# A nanobody against a carrier domain-containing protein

The binder covers one face of the N-terminal helix of a carrier domain-containing protein from Gammaproteobacteria, along with part of a nearby loop. This surface mixes hydrophobic side chains with acidic and basic ones.

Target sequence: MSDKMTQVRITDFILDRLSAQTHQPKENIDIQLPLANYGVDSIHALSLCAELEEWLNIEIEPTIAWDYPTIAQMAEFLESEVTAASR

Starting nanobody (VHH): QVQLQESGGGLVQAGGSLRLSCAASGRTFSITQMAWFRQTPGKEREFVAAILLSQGYTLYADSVKGRLTISRGNAKNTVSLQMNVLKPDDTAVYYCAADERYGGFDIDYWGQGTQVTVSS

Folding the sequences together gives this model.
Amino acid sequence: MSDKMTQVRITDFILDRLSAQTHQPKENIDIQLPLANYGVDSIHALSLCAELEEWLNIEIEPTIAWDYPTIAQMAEFLESEVTAASR
Amino acid sequence: QVQLQESGGGLVQAGGSLRLSCAASGRTFSITQMAWFRQTPGKEREFVAAILLSQGYTLYADSVKGRLTISRGNAKNTVSLQMNVLKPDDTAVYYCAADERYGGFDIDYWGQGTQVTVSS
């Protein structure tokens, strides 16, 4: 159950990065839309994954941006990876 | 540096409703999300609901989906928990929690808790 707090933290982290990249307030970013809708290309996606790996201290395959293309989907998946790694 | 104050707990019959409130005070500018947890004696604190204050994004524990609703309150850095169709299993001490941007993995701030008792 504390896993949901981690999911919200990851969601907020990704929102911060997109907000900075797009120069939009976080409240204007829809977490259910694909990252590509906000101009995130593969280079930005790889950079985001690297930052997430460092922060969460887990290994993250760069293919997750294709498998989980929305902020909501990515955060949910990454939370499950954090939980598995803490086991 | 941040104090959390819960209110609204009490005794209610099964099927009834309660509304809990939590207000954060002090150095609240770094608070990014708030949440509710609950605890019964002999068990670990259980997540109930969380809300991202900037955007209003919410998440719920599966056990409370559709019955409990977290929302931002009237005042800044205030959240509420609307509790509907309450069951005896919802009896617990409900804790408000708050987290700072990119803090550690532990919750940064906890309230003192408010008792909710659901009678059959």

Residues are numbered sequentially along each chain, not by an antibody scheme. All structures and outcomes here come from computation, and none from experiment. Each mutant is built on the incumbent, the best design up to that point, and compared with it.

## CDR3 beside target Phe13 and Asp16

The first replacement is Tyr102→Met, removing a ring that lies against target Phe13 and hydrogen-bonds to Asp16. The mutant's engagement with the target likely remains steady, and the starting design stays the incumbent. Met102 finds no lasting contact, while binder Phe37 picks up target Ser2. The tyrosine's contacts appear dispensable.

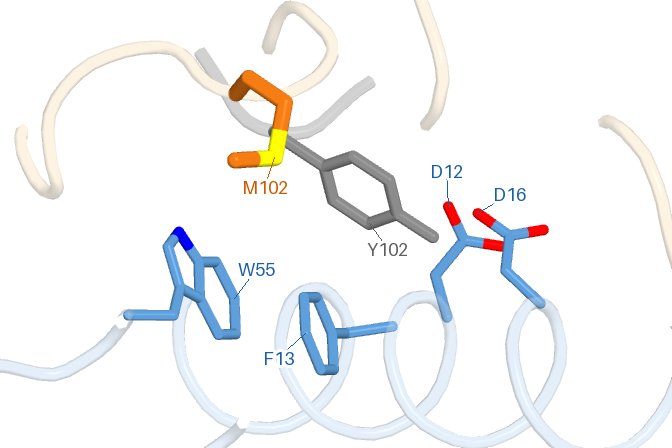
Tyr102→Met near target Phe13 and Asp16, with the old side chain gray, the new one orange and target residues blue. Throughout, dashed lines are the polar contacts of just the one model drawn; some don't hold up in repeat predictions, and the text doesn't count them.

Arg101→Tyr replaces a residue that forms a salt bridge with target Asp16 but also sits near the positive Lys26. Grafting it onto the incumbent improves the predicted grip, and it is carried forward. Tyr101 only brushes target Arg9, but binder Tyr57 gains a hydrogen bond to target Gln7 and contact with Val8, and binder Phe47 reaches target Ser2. Relief of repulsion from Lys26 may outweigh the lost salt bridge.

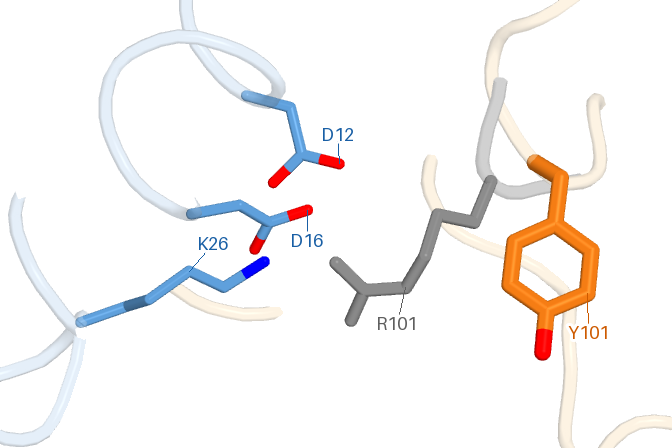
Arg101→Tyr with target Asp12, Asp16 and Lys26.

## The CDRs across the helix and loop

In CDR1, Gln33→Trp changes a residue that touches target Met5 and Val8 and hydrogen-bonds to the Met5 backbone. Predicted affinity stands far below the incumbent's. The mutant has no reliable docking position, possibly because the bulky indole does not fit where glutamine sits in this pose.

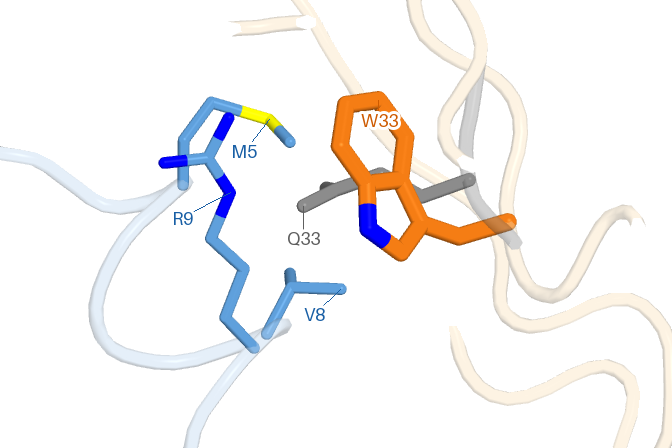
Gln33→Trp with target Met5, Val8 and Arg9.

Gln55→Glu alters a CDR2 residue that rests on target Leu15 and Lys26 and hydrogen-bonds to the backbones of Lys26 and Ile29. In this binder, the replacement sharply reduces predicted binding. No dependable complex emerges. Glutamate lacks the amide's hydrogen-bond donor, which may be needed for backbone carbonyls in this arrangement.

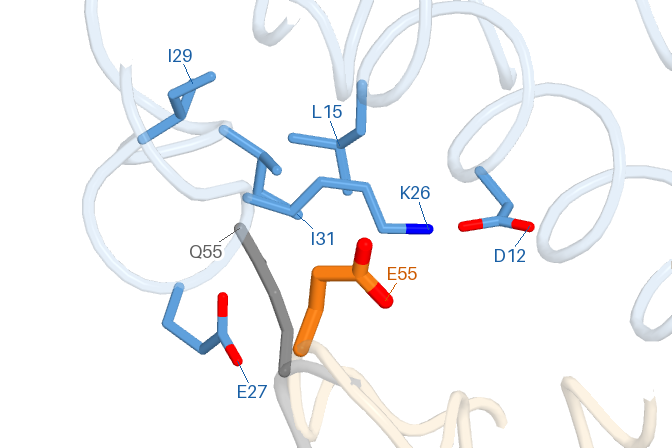
Gln55→Glu, superposed on the incumbent's pose, with target Leu15, Lys26 and Ile29.

Another mutant combines Gln55→Phe, Tyr57→Lys and Phe105→Tyr. Gln55 holds the loop as above, and Tyr57 bonds to target Gln7 and covers Val8, Thr11 and Ile31. Phe105 lies against target Thr6, Arg9, Trp55 and Leu56, with a backbone hydrogen bond to Met1. With all three in place, the binder is predicted to underperform the incumbent badly. Its placement is uncertain, and no single replacement can be blamed.

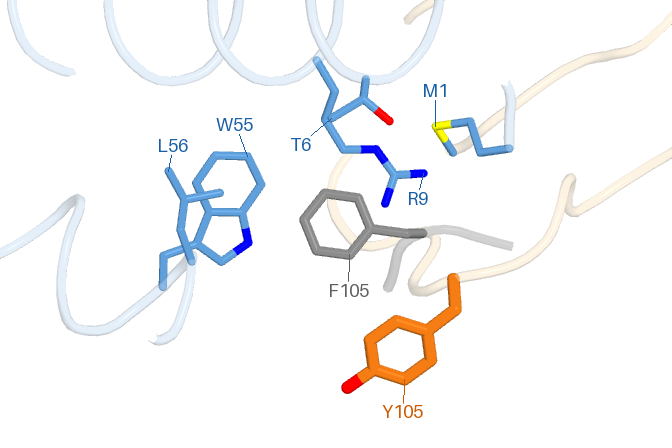
Phe105→Tyr, superposed on the incumbent's pose, with target Met1, Thr6, Arg9, Trp55 and Leu56.

Phe105→Asp puts a small acid in place of that same ring, which nestles among target Thr6, Arg9, Trp55 and Leu56. Engagement with the target likely intensifies, and this mutant becomes the incumbent. Asp105 merely grazes target Met1, so the contacts do not explain the gain. The aromatic packing seems unnecessary.

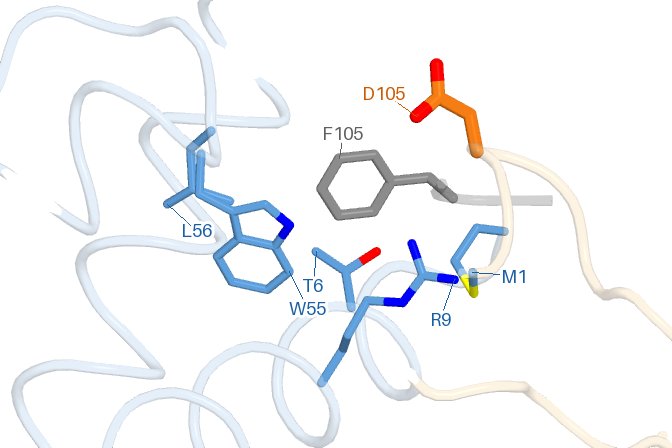
Phe105→Asp with target Met1, Thr6, Arg9, Trp55 and Leu56.

Gln33→Trp and Gln55→Glu now come together with Asp99→Ile. In the incumbent, Gln33 contacts target Met5 and Val8, Gln55 touches Leu15 and bonds to the Ile29 backbone, and Asp99 touches Met5 and pairs with Arg9. Grafting on the three greatly improves the predicted grip, and all are carried forward.

The binder shifts on the target. Trp33 lies on target Val8 and Thr11 and hydrogen-bonds to Asp12. Glu55 touches target Asp30 and Ile31 and bonds to the Ile31 backbone, despite Asp30's like charge. Ile99 keeps the hydrophobic contact with target Met5. Binder Thr32 gains a hydrogen bond to target Asp12, binder Leu52 moves from target Val8 to Ile31, and binder Ser54 meets target Glu27. Binder Ala35 leaves target Met5, and binder Phe37 leaves target Ser2.

Trp33 and Glu55 each fared poorly alone on an earlier incumbent, so their value apparently depends on context. The shifted pose may be what accommodates them, but no one replacement can take the credit.

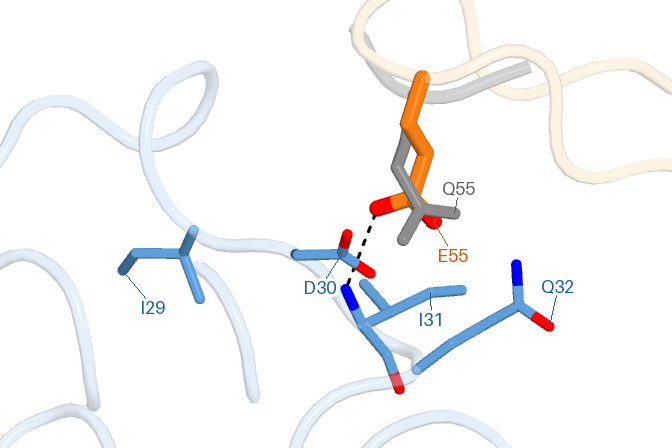
Gln55→Glu, with the earlier binder superposed on the mutant's pose, beside target Ile29, Asp30, Ile31 and Gln32.

## CDR2 near target Gln7 and Ile31

Leu59→Lys changes a residue that leans on target Gln7. Predicted affinity falls far below that of the incumbent. The mutant cannot be placed with confidence. A positive charge may be unwelcome near target Lys4, where leucine offers a neutral surface.

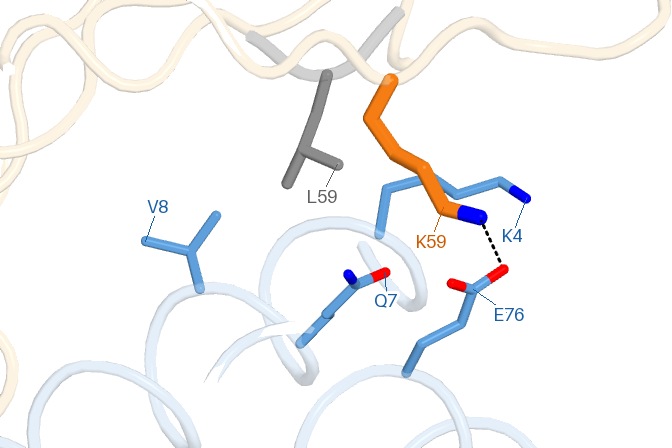
Leu59→Lys with target Lys4, Gln7, Val8 and Glu76.

Glu55→His removes the acid that sits by target Asp30 and bonds to the Ile31 backbone. The replacement reduces predicted binding. His55 still touches Asp30 but loses Ile31, and binder Thr32 and Asp106 lose their packing against target Asp12. The backbone hydrogen bond is probably worth more than escaping the repulsion between acids.

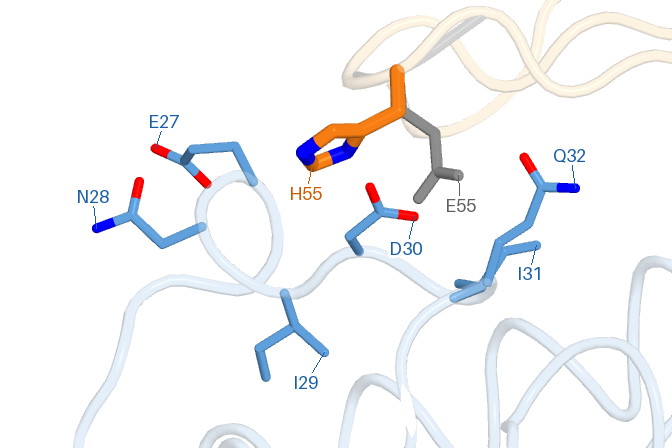
Glu55→His with target Asp30, Ile31 and neighboring loop residues.

## CDR3 along target Arg9 and Asp12

Asp106→Leu replaces a residue that touches target Arg9 and Asp12, forming a salt bridge with the former and sharing the latter's charge. With leucine in place, the binder is expected to underperform the incumbent by a wide margin. Leu106 hardly reaches Arg9, and binder Tyr101 loses target Phe13. A new salt bridge between binder Asp62 and target Lys4 does not compensate, suggesting that the Arg9 pairing helps anchor CDR3.

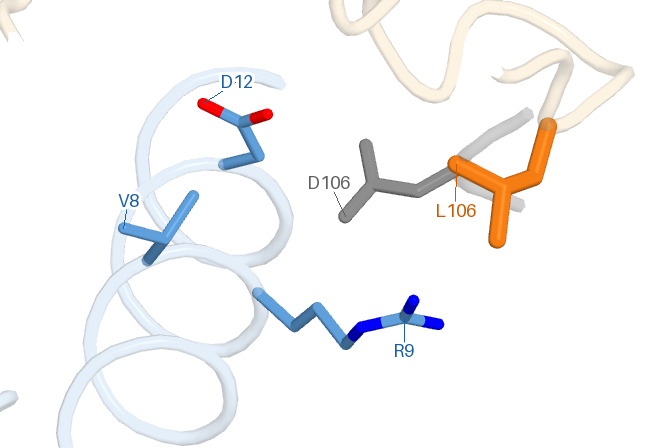
Asp106→Leu with target Val8, Arg9 and Asp12.

Tyr101→Gly removes a ring that, in the shifted pose, spans target Asp12, Phe13 and Asp16. Engagement with the target likely fades. Gly101 makes only a glancing contact with Asp12. Binder Tyr102 moves onto target Phe13 and Trp55, and the binder's Gly104 backbone bonds to target Arg9, but binder Asp106 loses its salt bridge and Thr32 its packing on target Asp12. The ring probably both covers the helix and steadies CDR3.

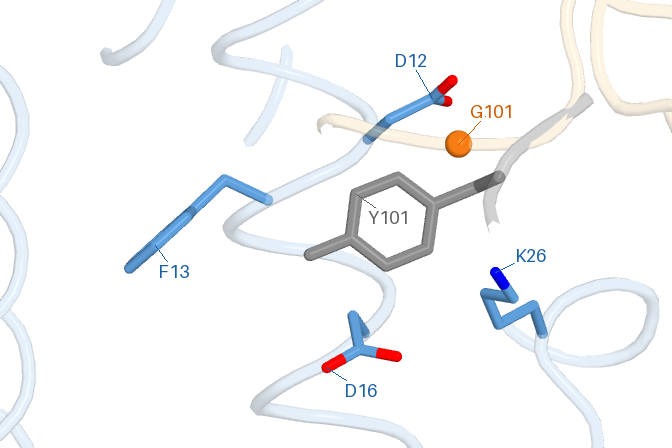
Tyr101→Gly with target Asp12, Phe13, Asp16 and Lys26.

## The center of the interface and its flanks

Trp33→Arg exchanges the indole that covers target Val8 and Thr11 and bonds to Asp12. Grafting it onto the incumbent greatly loosens the predicted grip, leaving no well-defined pose. Arginine could in principle pair with Asp12, but it likely makes a poor cover for Val8 and brings positive charge near target Arg9.

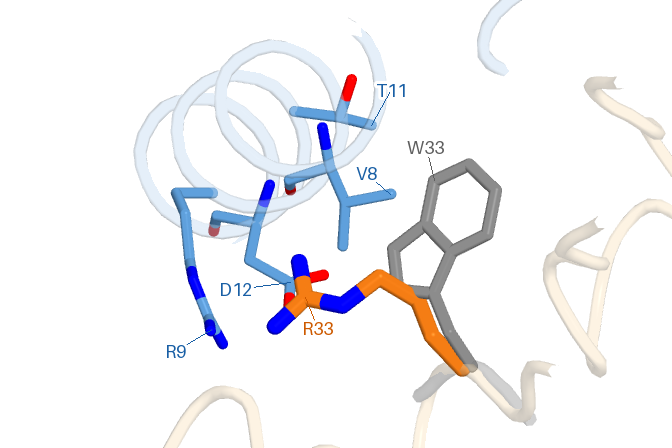
Trp33→Arg, superposed on the incumbent's pose, with target Val8, Arg9, Thr11 and Asp12.

Thr32→Ala, Leu52→Val and Glu55→Asn are made together. Thr32 hydrogen-bonds to target Asp12, Leu52 rests on Ile31, and Glu55 touches Asp30 and bonds to the Ile31 backbone. Predicted affinity stands well beneath the incumbent's, and the complex is too uncertain to read. All three side chains are shorter and may fall short of their partners, though their effects cannot be separated.

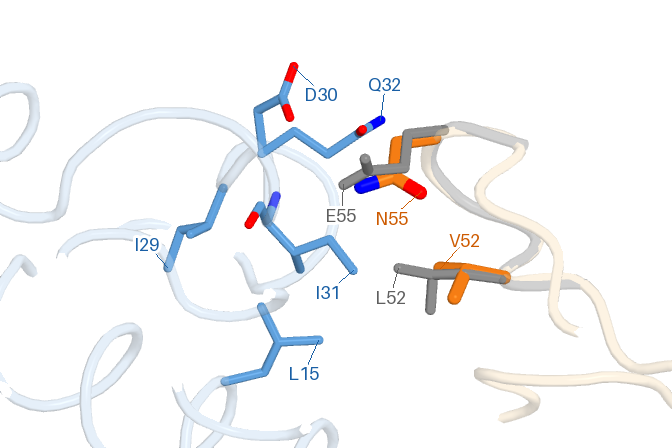
Glu55→Asn and Leu52→Val, superposed on the incumbent's pose, with target Leu15, Asp30 and Ile31.

Ile99→Leu swaps the residue against target Met5 for its isomer. In this binder, the replacement strongly reduces predicted binding. Leu99 still touches Met5, yet packing is lost between binder Thr32 and target Asp12, binder Glu55 and target Asp30, and binder Tyr101 and target Phe13. Isoleucine's branching close to the backbone may help set the pose in a way that hydrophobicity alone cannot.

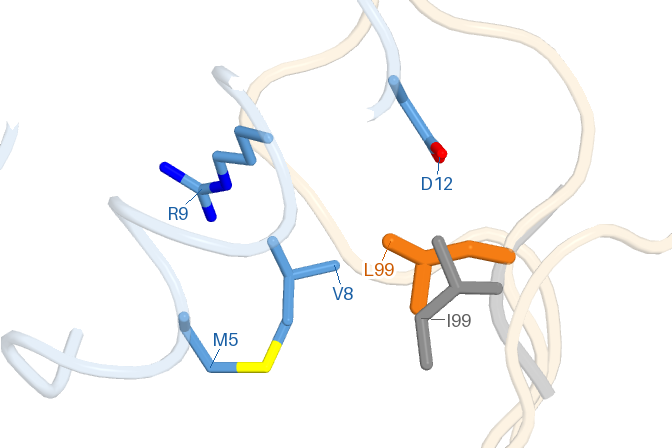
Ile99→Leu with target Met5, Val8, Arg9 and Asp12.

Thr32→Lys, Leu52→Phe and Leu59→His alter the residues that meet target Asp12, Ile31 and Gln7, respectively. With these in place, the binder is predicted to fall far short of the incumbent. No trustworthy binding mode appears. Larger side chains may crowd the interface, but which one matters is unresolved.

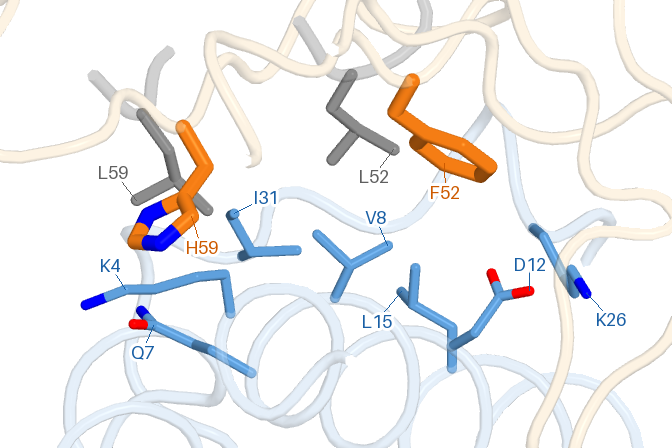
Leu59→His and Leu52→Phe with target Gln7, Val8, Asp12 and Ile31.

Leu52→Ser, Ile99→Tyr and Tyr101→Thr change the contacts with target Ile31, with Met5, and with Asp12, Phe13 and Asp16, respectively. Engagement with the target likely fades sharply, and the mutant settles into no convincing position. Losing packing at binder positions 52 and 101 while adding bulk at 99 could account for this, though the shares are unknown.

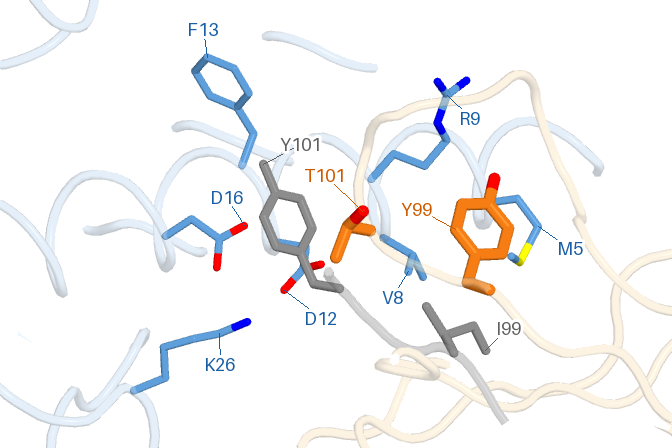
Ile99→Tyr and Tyr101→Thr with target Met5, Asp12, Phe13 and Asp16.

## The whole interface

The best design carries Gln33→Trp, Gln55→Glu, Asp99→Ile, Arg101→Tyr and Phe105→Asp. It is predicted to bind far better than the starting nanobody, with a confidently modelled interface.

Final sequence: QVQLQESGGGLVQAGGSLRLSCAASGRTFSITWMAWFRQTPGKEREFVAAILLSEGYTLYADSVKGRLTISRGNAKNTVSLQMNVLKPDDTAVYYCAAIEYYGGDDIDYWGQGTQVTVSS

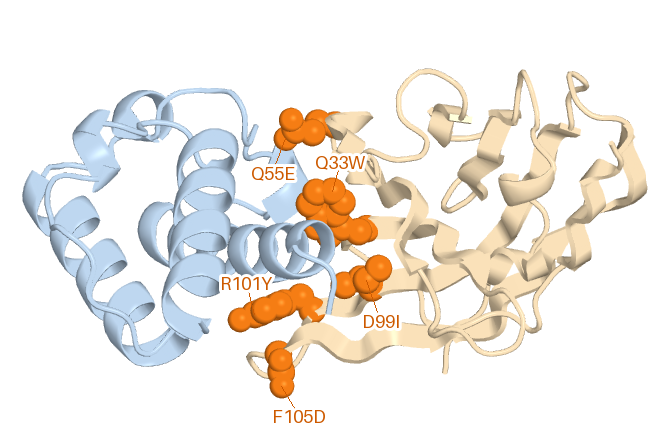
The final complex, with the target pale blue, the binder pale orange and side chains that differ from the start as orange spheres.

Along the target helix, the predictions favor closely fitted hydrophobic and aromatic side chains: isoleucine at binder position 99 against target Met5, tryptophan at 33 over Val8 and Thr11, and tyrosine at 101 across Asp12, Phe13 and Asp16. Neutral leucine suits position 59 beside target Gln7, and framework Phe37 and Phe47 add cover on target Met5.

The favored polar contacts are an acid at binder position 106 for target Arg9, joined there by binder Asp108, and hydrogen bonds from binder Thr32 and Trp33 to target Asp12. At the target loop, binder Glu55 bonds to the Ile31 backbone while binder Leu52 and Tyr57 lie against Ile31, although these two and Thr32 are never varied alone. Position 105 does better with aspartate than with phenylalanine, without a steady contact.

The predictions argue against positive charge at binder positions 33 and 59, histidine at 55, leucine at 99 or 106, and removing the ring at 101. Trp33 and Glu55 are favored only as part of the set with Ile99 and Asp105, in the shifted pose, and should not be assumed to transfer singly.